Q: The target is an SDR family oxidoreductase from Rhodococcus, with this sequence: MDSTQLNPQTKPTRDRLVLVTGVEQPEGTSAARTLGMHGFDVIAHSFTSEAAEQIAQDITGIGGRATAAVADLSIGGEVDRLFTAVEDTHGQIDTVIHAAWIPGPESTGTSLQSIHPHDWDRFLHAHLRMLFTTVRRAMQSMSDRNHAGSIVTVVGVDRSAADTGEATLARQVIGGAIEAFTAAAAHDISARTVQVNTIRLVDELPSPAFSGEHITPDFDTALVFLADPAHHSWSGKVLSAPTPAPAARFADVH

The starting binder is: RRREELYREMQEALRKAKNREEKRRIRREYRKKLYMDVYERLMEIFGFEEFEEDIRRLFRRFRR

Computed backbone of the complex, before any changes:
């Protein structure tokens, strides 16, 4: 007789659980929907209840499973409460997709000379604290249970610019910091069972048939590959993918 | 597009399923197909050798 049939720890009873931060961002929306379609139970996080609930409803409307979550990730206590609440209600988090973005100061134009130092400091501090606290807490959750897990950071082109020549300095600096932090975290001793990677969004649209050279996978392919650690051994890597096509958002549909 | 079609097929099959065990089997079958599509696209870009071991793990995972 198989003695393991009496040990509940050897019989998984649920789908993989993913936390997607910043689902109000286009890449966060796309990640949450894609992973929901691939059988993940999705925690759709946003800074606002409206956005989180809308994306969770979109996923359940197409037959997936999702739960809305709201937190200000720049506040460490709120990050801890978010993870603890998810762990208590859903169990072990298998994957974190970090796509959350804190809007920059709108009143400071795009030139280096027009950026106020206080706005710059607050913007960088909020972003770097959010990144550090979120990834640290995710790694703690996965490492403490010796759980194979995946953390994916998403860095992208500033979508607020109608002209692509005006990507903001702050977004480029934060994007570089996210990539460097991700690579360093992948080599941390606590990351032994945890893969930590970055998707770098590039300007190219995914709509060309790829009839010529295919130098990057589409966003959904890159995401699914990196999200499930059971299928690959990549960690500390940057995988480029085109920004996902704009999906209908709740505001655009109405 | 192919993944959306596979997803719809899975949802149709789940509607017909009679119990939780059958639903679990249906989900596993379709997830295997979805992941195979992912690795096919990755192999087109990065070559088979990059993913040979990953593909073996995929087959072991979904053989159960």
């Amino acid at each position: 007789m198989d003695s393991t049939q009496l040990n509940p720890q050897t019989k998984p009873t649920r789908d993989r659980l993913v936390l997607v931060t910043g689902v109000e961002q286009p890449e966060g929306t796309s990640a949450a929907r894609t992973l929901g379609m691939h059988g993940f139970d999705v925690i759709a996080h946003s800074f606002t209840s409206e956005a989180a609930e809308q994306i969770a409803q979109d996923i359940t409307g197409i037959g997936g499973r999702a739960t809305a979550a709201v937190a200000d990730l720049s506040i460490g206590g709120e990050v801890d409460r978010l993870f603890t609440a998810v762990e208590d209600t859903h169990g072990q988090i298998d994957t974190v997709i970090h796509a959350a973005w804190i809007p920059g100061p709108e009143s400071t134009g795009t030139s280096l000379q027009s950026i106020h130092p206080h706005d710059w400091d607050r913007f960088l501090h909020a972003h770097l604290r959010m990144l550090f606290t979120t990834v640290r807490r995710a790694m703690q959750s996965m490492s403490d249970r010796n759980h194979a897990g995946s953390i994916v950071t998403v860095v992208g082109v500033d979508r607020s610019a109608a002209d692509t020549g005006e990507a903001t300095l702050a977004r480029q600096v934060i994007g570089g910091a996210i990539e460097a932090f991700t690579a360093a975290a992948a080599h941390d001793i606590s990351a032994r069972t945890v893969q930590v990677n970055t998707i770098r969004l590039v300007d190219e649209l995914p709509s060309p048939a790829f009839s010529g050279e295919h130098i990057t996978p589409d966003f959904d392919t890159a995401l699914v590959f990196l999200a499930d650690p059971a299928h690959h051994s990549w960690s500390g890597k940057v995988l480029s993918a085109p920004t996902p096509a704009p999906a209908a958002r709740f505001a655009d549909v109405h | 597009r192919r993944r959306e079609e596979l997803y719809r097929e899975m949802q149709e099959a789940l509607r017909k399923a009679k119990n939780r065990e059958e639903k679990r089997r249906i989900r596993r079958e379709y997830r295997k197909k979805l992941y195979m599509d992912v690795y096919e696209r990755l192999m087109e870009i990065f070559g088979f050798e990059e993913f040979e071991e990953d593909i073996r793990r995929l087959f072991r995972r979904f053989r159960r």

A: Every structure and binding outcome discussed here is a computed prediction, not a measurement.

Q: How does predicted affinity change with R31L+I55A in the binder?

A: It falls, so the starting binder remains the working design. In the binder's second helix, R31 forms a salt bridge with target D15 and rests on G39. Leucine has no charge to offer and lies against target H38 instead. Position 55, in the third helix, makes no lasting contact either way. Binder Y35 also loses its hydrogen bond to target D228. The lost polar contacts may explain the drop, but neither substitution is isolated.

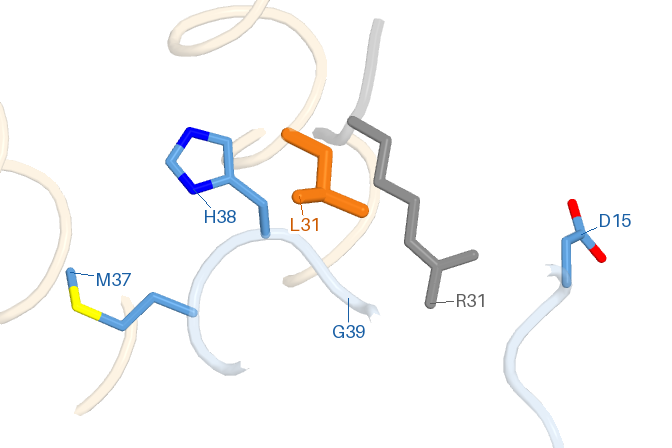
R31L near target D15, M37, H38 and G39, with the old side chain gray, the new one orange and target residues blue. Only one of the repeated predictions is pictured each time, with dashes for its possible hydrogen bonds; the description keeps to bonds found in a majority of the models.

Q: Is L34M+L42M+I45A predicted to improve on the working design?

A: Yes, and it becomes the working design. All three lie in the second helix. Binder L34 only grazes target M37 and H38, whereas the longer, flexible methionine packs against both. Binder M42 keeps leucine's contacts with target T221 and F225 and exchanges P217 for T216. Alanine at 45 gives up most of isoleucine's contact with the target loop around P217. Better-fitting nonpolar side chains are a plausible cause, with the credit shared.

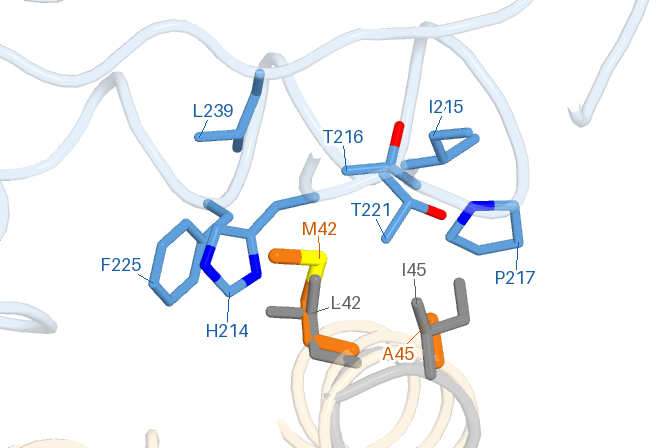
L42M and I45A beside target H214 to P217, T221, F225 and L239.

Q: Does Y35Q+D54P+R57K improve or worsen predicted binding?

A: Neither; it looks neutral and is not kept. Binder Y35 hydrogen-bonds to target R16 and packs against H38, V224 and H231, while glutamine just brushes V224. In the binder's third helix, proline gives up most of D54's contact with target H231 and H232, and lysine loses R57's faint touch on target A230. The contacts do not explain why these losses cost so little.

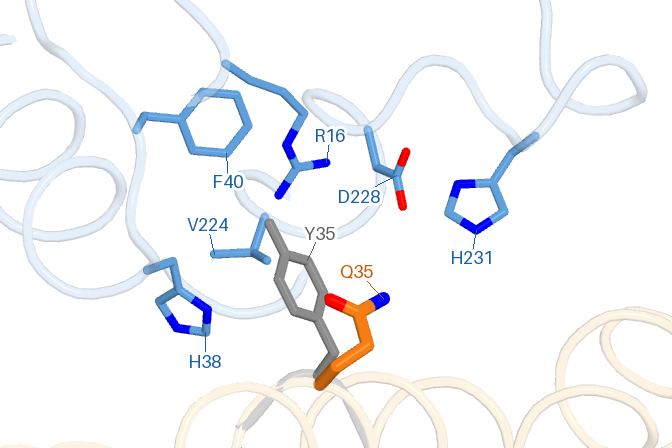
Y35Q among target R16, H38, V224, D228 and H231.

Q: If the working design acquires R3Q+E52P, which way is binding expected to move?

A: Upward, and both are carried forward. In the first helix, binder R3 trades its salt bridge to target D218 and hydrogen bond to T221 for a glutamine hydrogen bond to target H38. In the loop before the binder's third helix, E52 makes no stable contact, but proline sits against target S233 and W234. Nearby, binder D54 gains a hydrogen bond to target S233. Proline may both stiffen the loop and offer the tryptophan a nonpolar surface, though Q3 could contribute too.

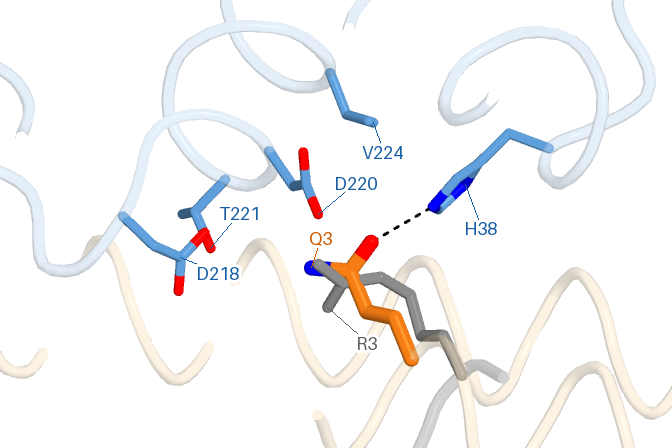
R3Q with target H38, D218 and T221.

Q: Where does M34Q+M42Y+I55H stand against the working design in predicted binding?

A: Far behind, so it is dropped. The variant cannot be placed reliably on the target, leaving no new contacts to read. In the working design, binder M34 covers target M37 and H38, M42 meets target T216, T221 and F225, and I55 now lies against target F225, H231 and W234. Adding polar groups at all these packed positions probably disrupts the fit.

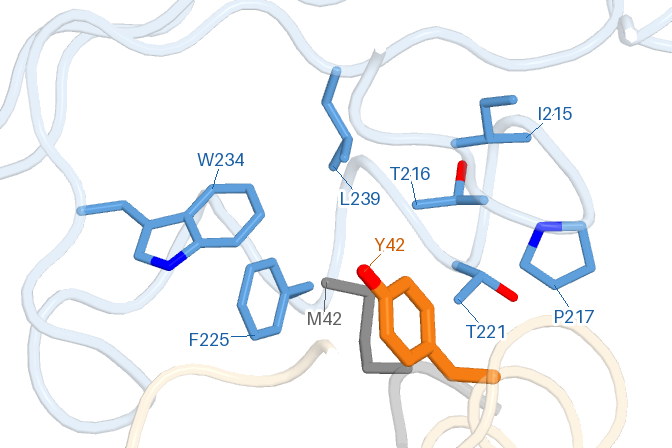
M42Y with target T216, T221, F225 and W234.

Q: Which direction does predicted affinity move with Y7L+R31Q+F46Y?

A: Downward, and the working design stays. Binder Y7, in the first helix, packs against target M37 and I62 and hydrogen-bonds to the I62 backbone. Leucine lacks the hydroxyl and keeps only M37. Binder position 31 moves from target G39 to H38. At the end of the second helix, binder F46 touches target H214, T216 and L239, whereas tyrosine meets P217, W234 and L239. The whole binder shifts, which makes blame hard to assign.

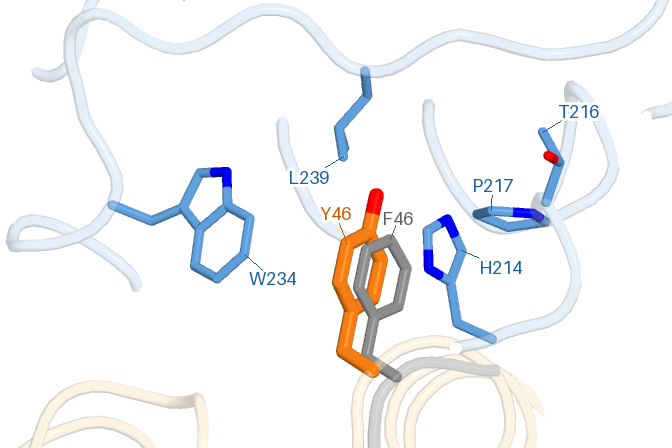
F46Y among target H214, T216, P217, W234 and L239.

Q: What happens to predicted affinity with R20S+R41H+A45L?

A: It falls sharply, and none is kept. Binder position 20 stays off the interface. In the second helix, binder R41 rests on target P217, forms a salt bridge with D218 and hydrogen-bonds to T221. Histidine, shorter and mostly uncharged, merely packs against T221. Binder L45 presses on target I215 and P217, while binder M42 and F46 lose target T216. The missing charge pair and crowding at this loop are both plausible causes.

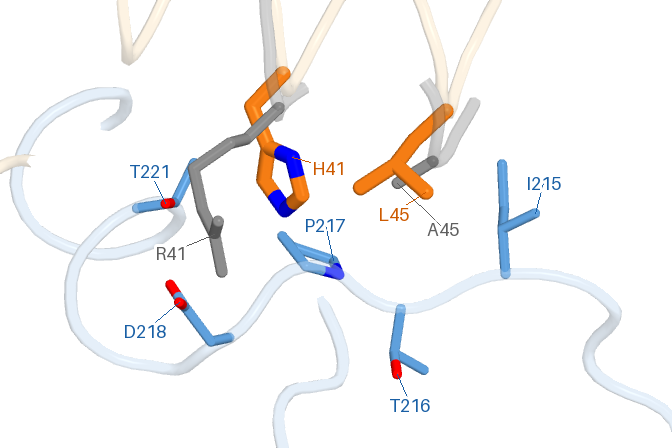
R41H and A45L beside target I215 to D218 and T221.

Q: Is Q11L+R27K a predicted improvement on the working design?

A: No, it is roughly equal and is set aside. Binder Q11, in the first helix, only skims target I62 and G63, and leucine likewise skims I62. Neither arginine nor lysine at binder position 27 holds a contact. Binder R41 loses its hydrogen bond to target T221, apparently at little cost.

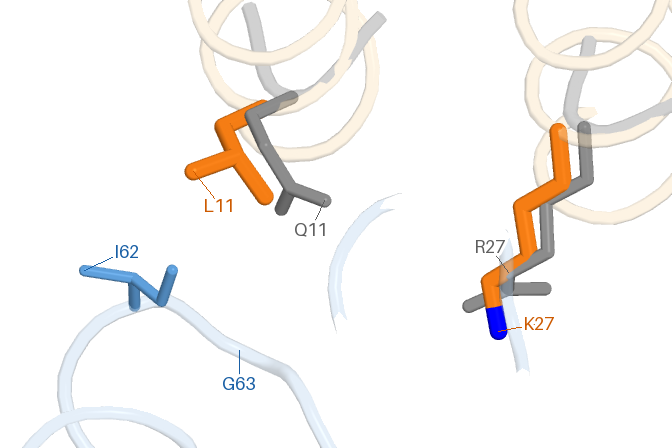
Q11L and R27K, with target I62 and G63.

Q: Can you tell me whether R27K+M43I helps or hurts predicted binding?

A: It helps, and this becomes the working design. Neither of these second-helix positions holds a contact with the target, before or after. Elsewhere, binder Y35 gains packing on target N7, and binder R41 again loses target T221. Since R27K is part of the neutral previous step, M43I is the likelier contributor, perhaps through the binder's own packing. The contacts give no direct explanation.

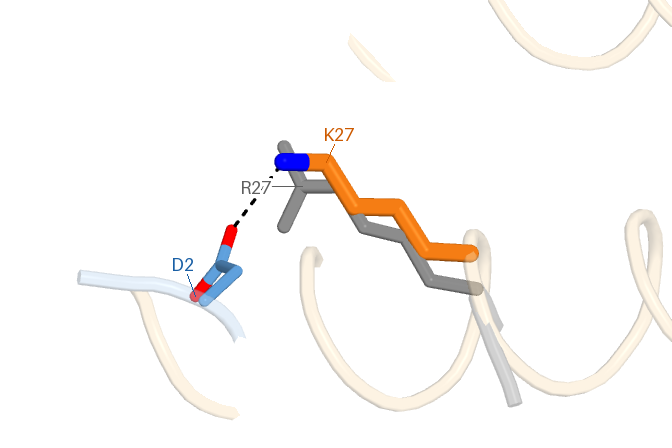
R27K with target D2.

Q: Suppose the working design takes on R31L+F46Y. Where is binding expected to go?

A: Steeply downward, so the pair is discarded. Binder L31 packs against target H38 and G39, which arginine now only grazes. Binder Y46 adds hydrogen bonds to the backbone of target H214 and I215 but leaves L239. Meanwhile binder M34 loses target M37, and binder Y35 loses target N7 and D228. New bonds at one end may come at the expense of the fit elsewhere. Both substitutions also appear in earlier losing steps, but never alone.

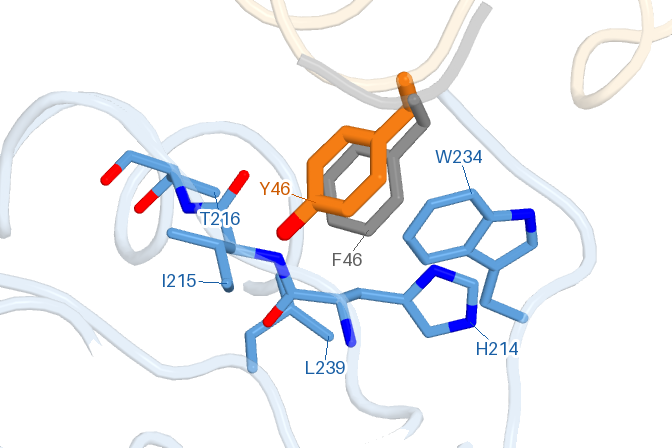
F46Y with target H214, I215, T216, W234 and L239.

Q: Where does M42F+P52L+R61E rank against the working design in predicted binding?

A: A long way behind, and it is not adopted. Binder M42 sits on target T221 and F225, and phenylalanine also reaches T216, A222 and L239. However, binder L52 loses proline's contact with target S233 and W234. In the third helix, binder E61 faintly touches target A230, where arginine has no lasting contact. The binder repositions, and its Y35 loses target N7 and D228. A rigid ring at 42 may be too bulky, or the loop may need its proline.

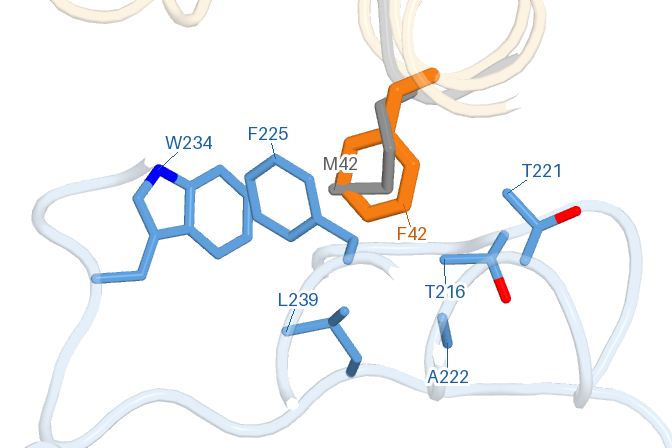
M42F among target T216, T221, A222, F225 and L239.

Q: Which way does M42K+P52D move predicted affinity?

A: Far downward, with no dependable placement on the target, so the working design stands. Binder M42 covers target T221 and F225, and binder P52 covers target S233 and W234. Burying a charge against such uncharged surfaces means stripping away water without supplying a partner, a likely reason for the decline.

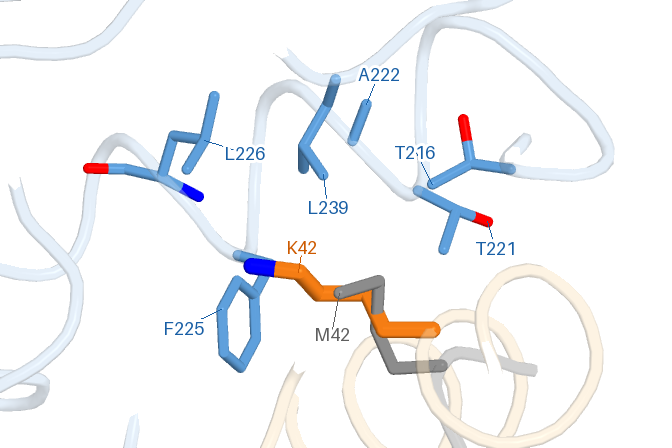
M42K, laid onto the earlier design's pose, near target T221, A222, F225 and L239.

Q: Describe the change in predicted affinity from Y35F+E50L+L58A.

A: It drops heavily, and nothing carries forward. Binder Y35 packs against target L6, N7 and V224 and hydrogen-bonds to D228. Phenylalanine touches V224 and D228 but cannot form that bond. Binder L50, in the loop, gains target H214, while alanine at 58, in the third helix, loses leucine's contact with target A230. The salt bridge from binder E4 to target R33 also goes. The hydroxyl may matter in this arrangement, although the step containing Y35Q is neutral on an earlier design.

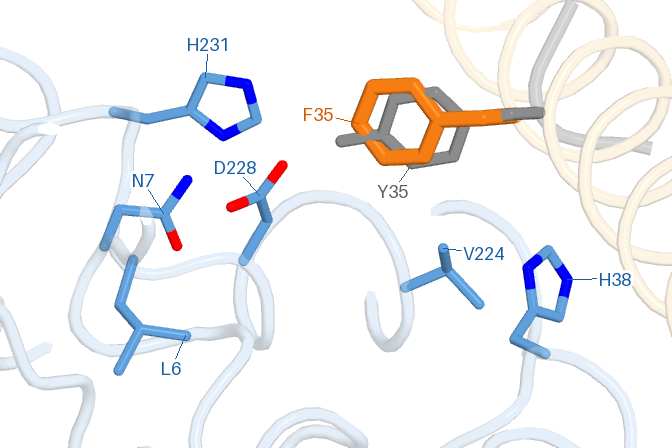
Y35F with target L6, N7, V224 and D228.

Q: Is P52E+L58Q predicted to beat the working design?

A: No, it is a large step backward and is rejected. Returning binder position 52 to glutamate forfeits the packing on target S233 and W234. Binder Q58 hydrogen-bonds to target H231, where leucine rests on A230. The binder shifts, its I55 leaves target F225, and its Y35 loses target N7 and D228. Every step replacing P52 fares much worse, which suggests the proline helps seat the binder, though each includes other substitutions.

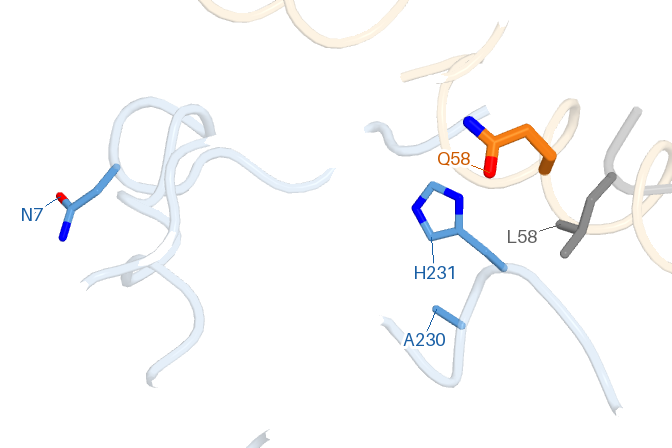
L58Q with target N7, A230 and H231.

Q: Does D54A+F62Y strengthen or weaken predicted binding?

A: It weakens it greatly, so the working design is unchanged. Binder D54 hydrogen-bonds to the side chain and backbone of target S233, which alanine's methyl group cannot do. Near the end of the third helix, binder F62 lies against target N7 and P8, but tyrosine holds no contact as the binder moves. Losing the S233 bonds is a plausible cause. The neutral step containing D54P comes before those bonds form.

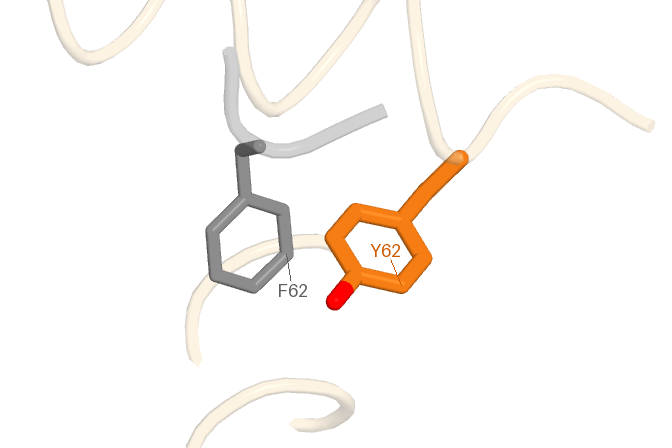
F62Y, with the old binder laid onto the new pose and no target residue close enough to draw.

Q: If the working design gains K23S+F46L+F62M, where is binding expected to move?

A: Probably nowhere; it stays flat, and these are not kept. Binder position 23 is off the interface. Binder L46 exchanges target H214, T216 and L239 for W234, and binder M62 lets go of target N7 and P8. Binder M42 and A45 pick up target P217, which may compensate. Neither phenylalanine appears essential when its replacement is also nonpolar.

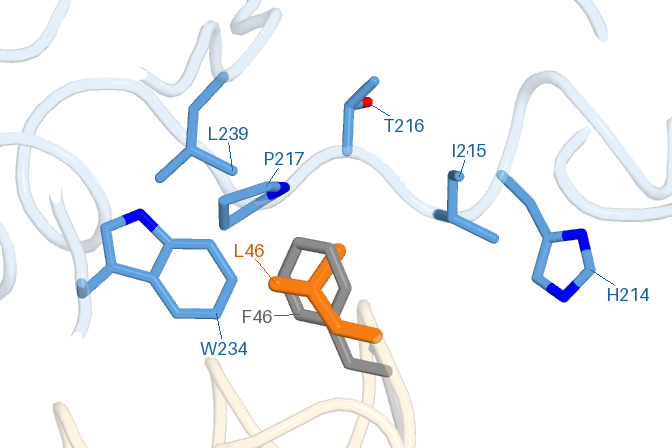
F46L among target H214, T216, P217, W234 and L239.

Q: Which design is best overall?

A: The one carrying R3Q+R27K+L34M+L42M+M43I+I45A+E52P. It is predicted to bind far better than the starting binder, with a confidently modelled interface. Its sequence is: RRQEELYREMQEALRKAKNREEKRRIKREYRKKMYMDVYERMIEAFGFEEFPEDIRRLFRRFRR

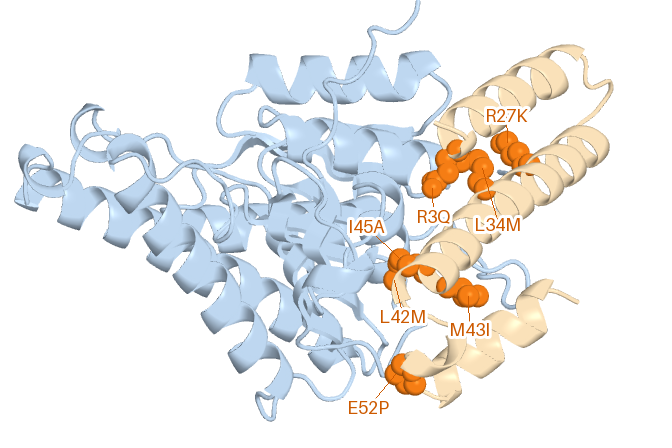
The final complex, with the target pale blue, the binder pale orange and side chains that differ from the start as orange spheres.

Q: What does this target want from a binder?

A: The predictions favor nonpolar cover for target F225 and its neighbors, supplied by binder V38, Y39, M42, F51, I55 and F59. They favor flexible methionine at binder positions 34 and 42, proline at 52 against target W234, and a small residue at 45. Binder position 46 appears to accept phenylalanine or leucine.

Around that core, the favored design places polar side chains at specific partners. Binder Q3 meets target H38, E4 meets target R33, and Y7 meets the target backbone at I62 and G64. Binder Y35 meets target D228, Y39 meets target H231, R41 meets target D218, and D54 meets target S233.

The predictions disfavor combinations that put a charge or an aromatic ring at binder position 42, replace P52 or R31, introduce tyrosine at 46, or remove the polar contacts of R41 or of D54 with target S233. Because substitutions always come in groups, these single-position preferences remain inferences. Extra contacts at one spot often accompany weaker predicted binding when the rest of the interface slips.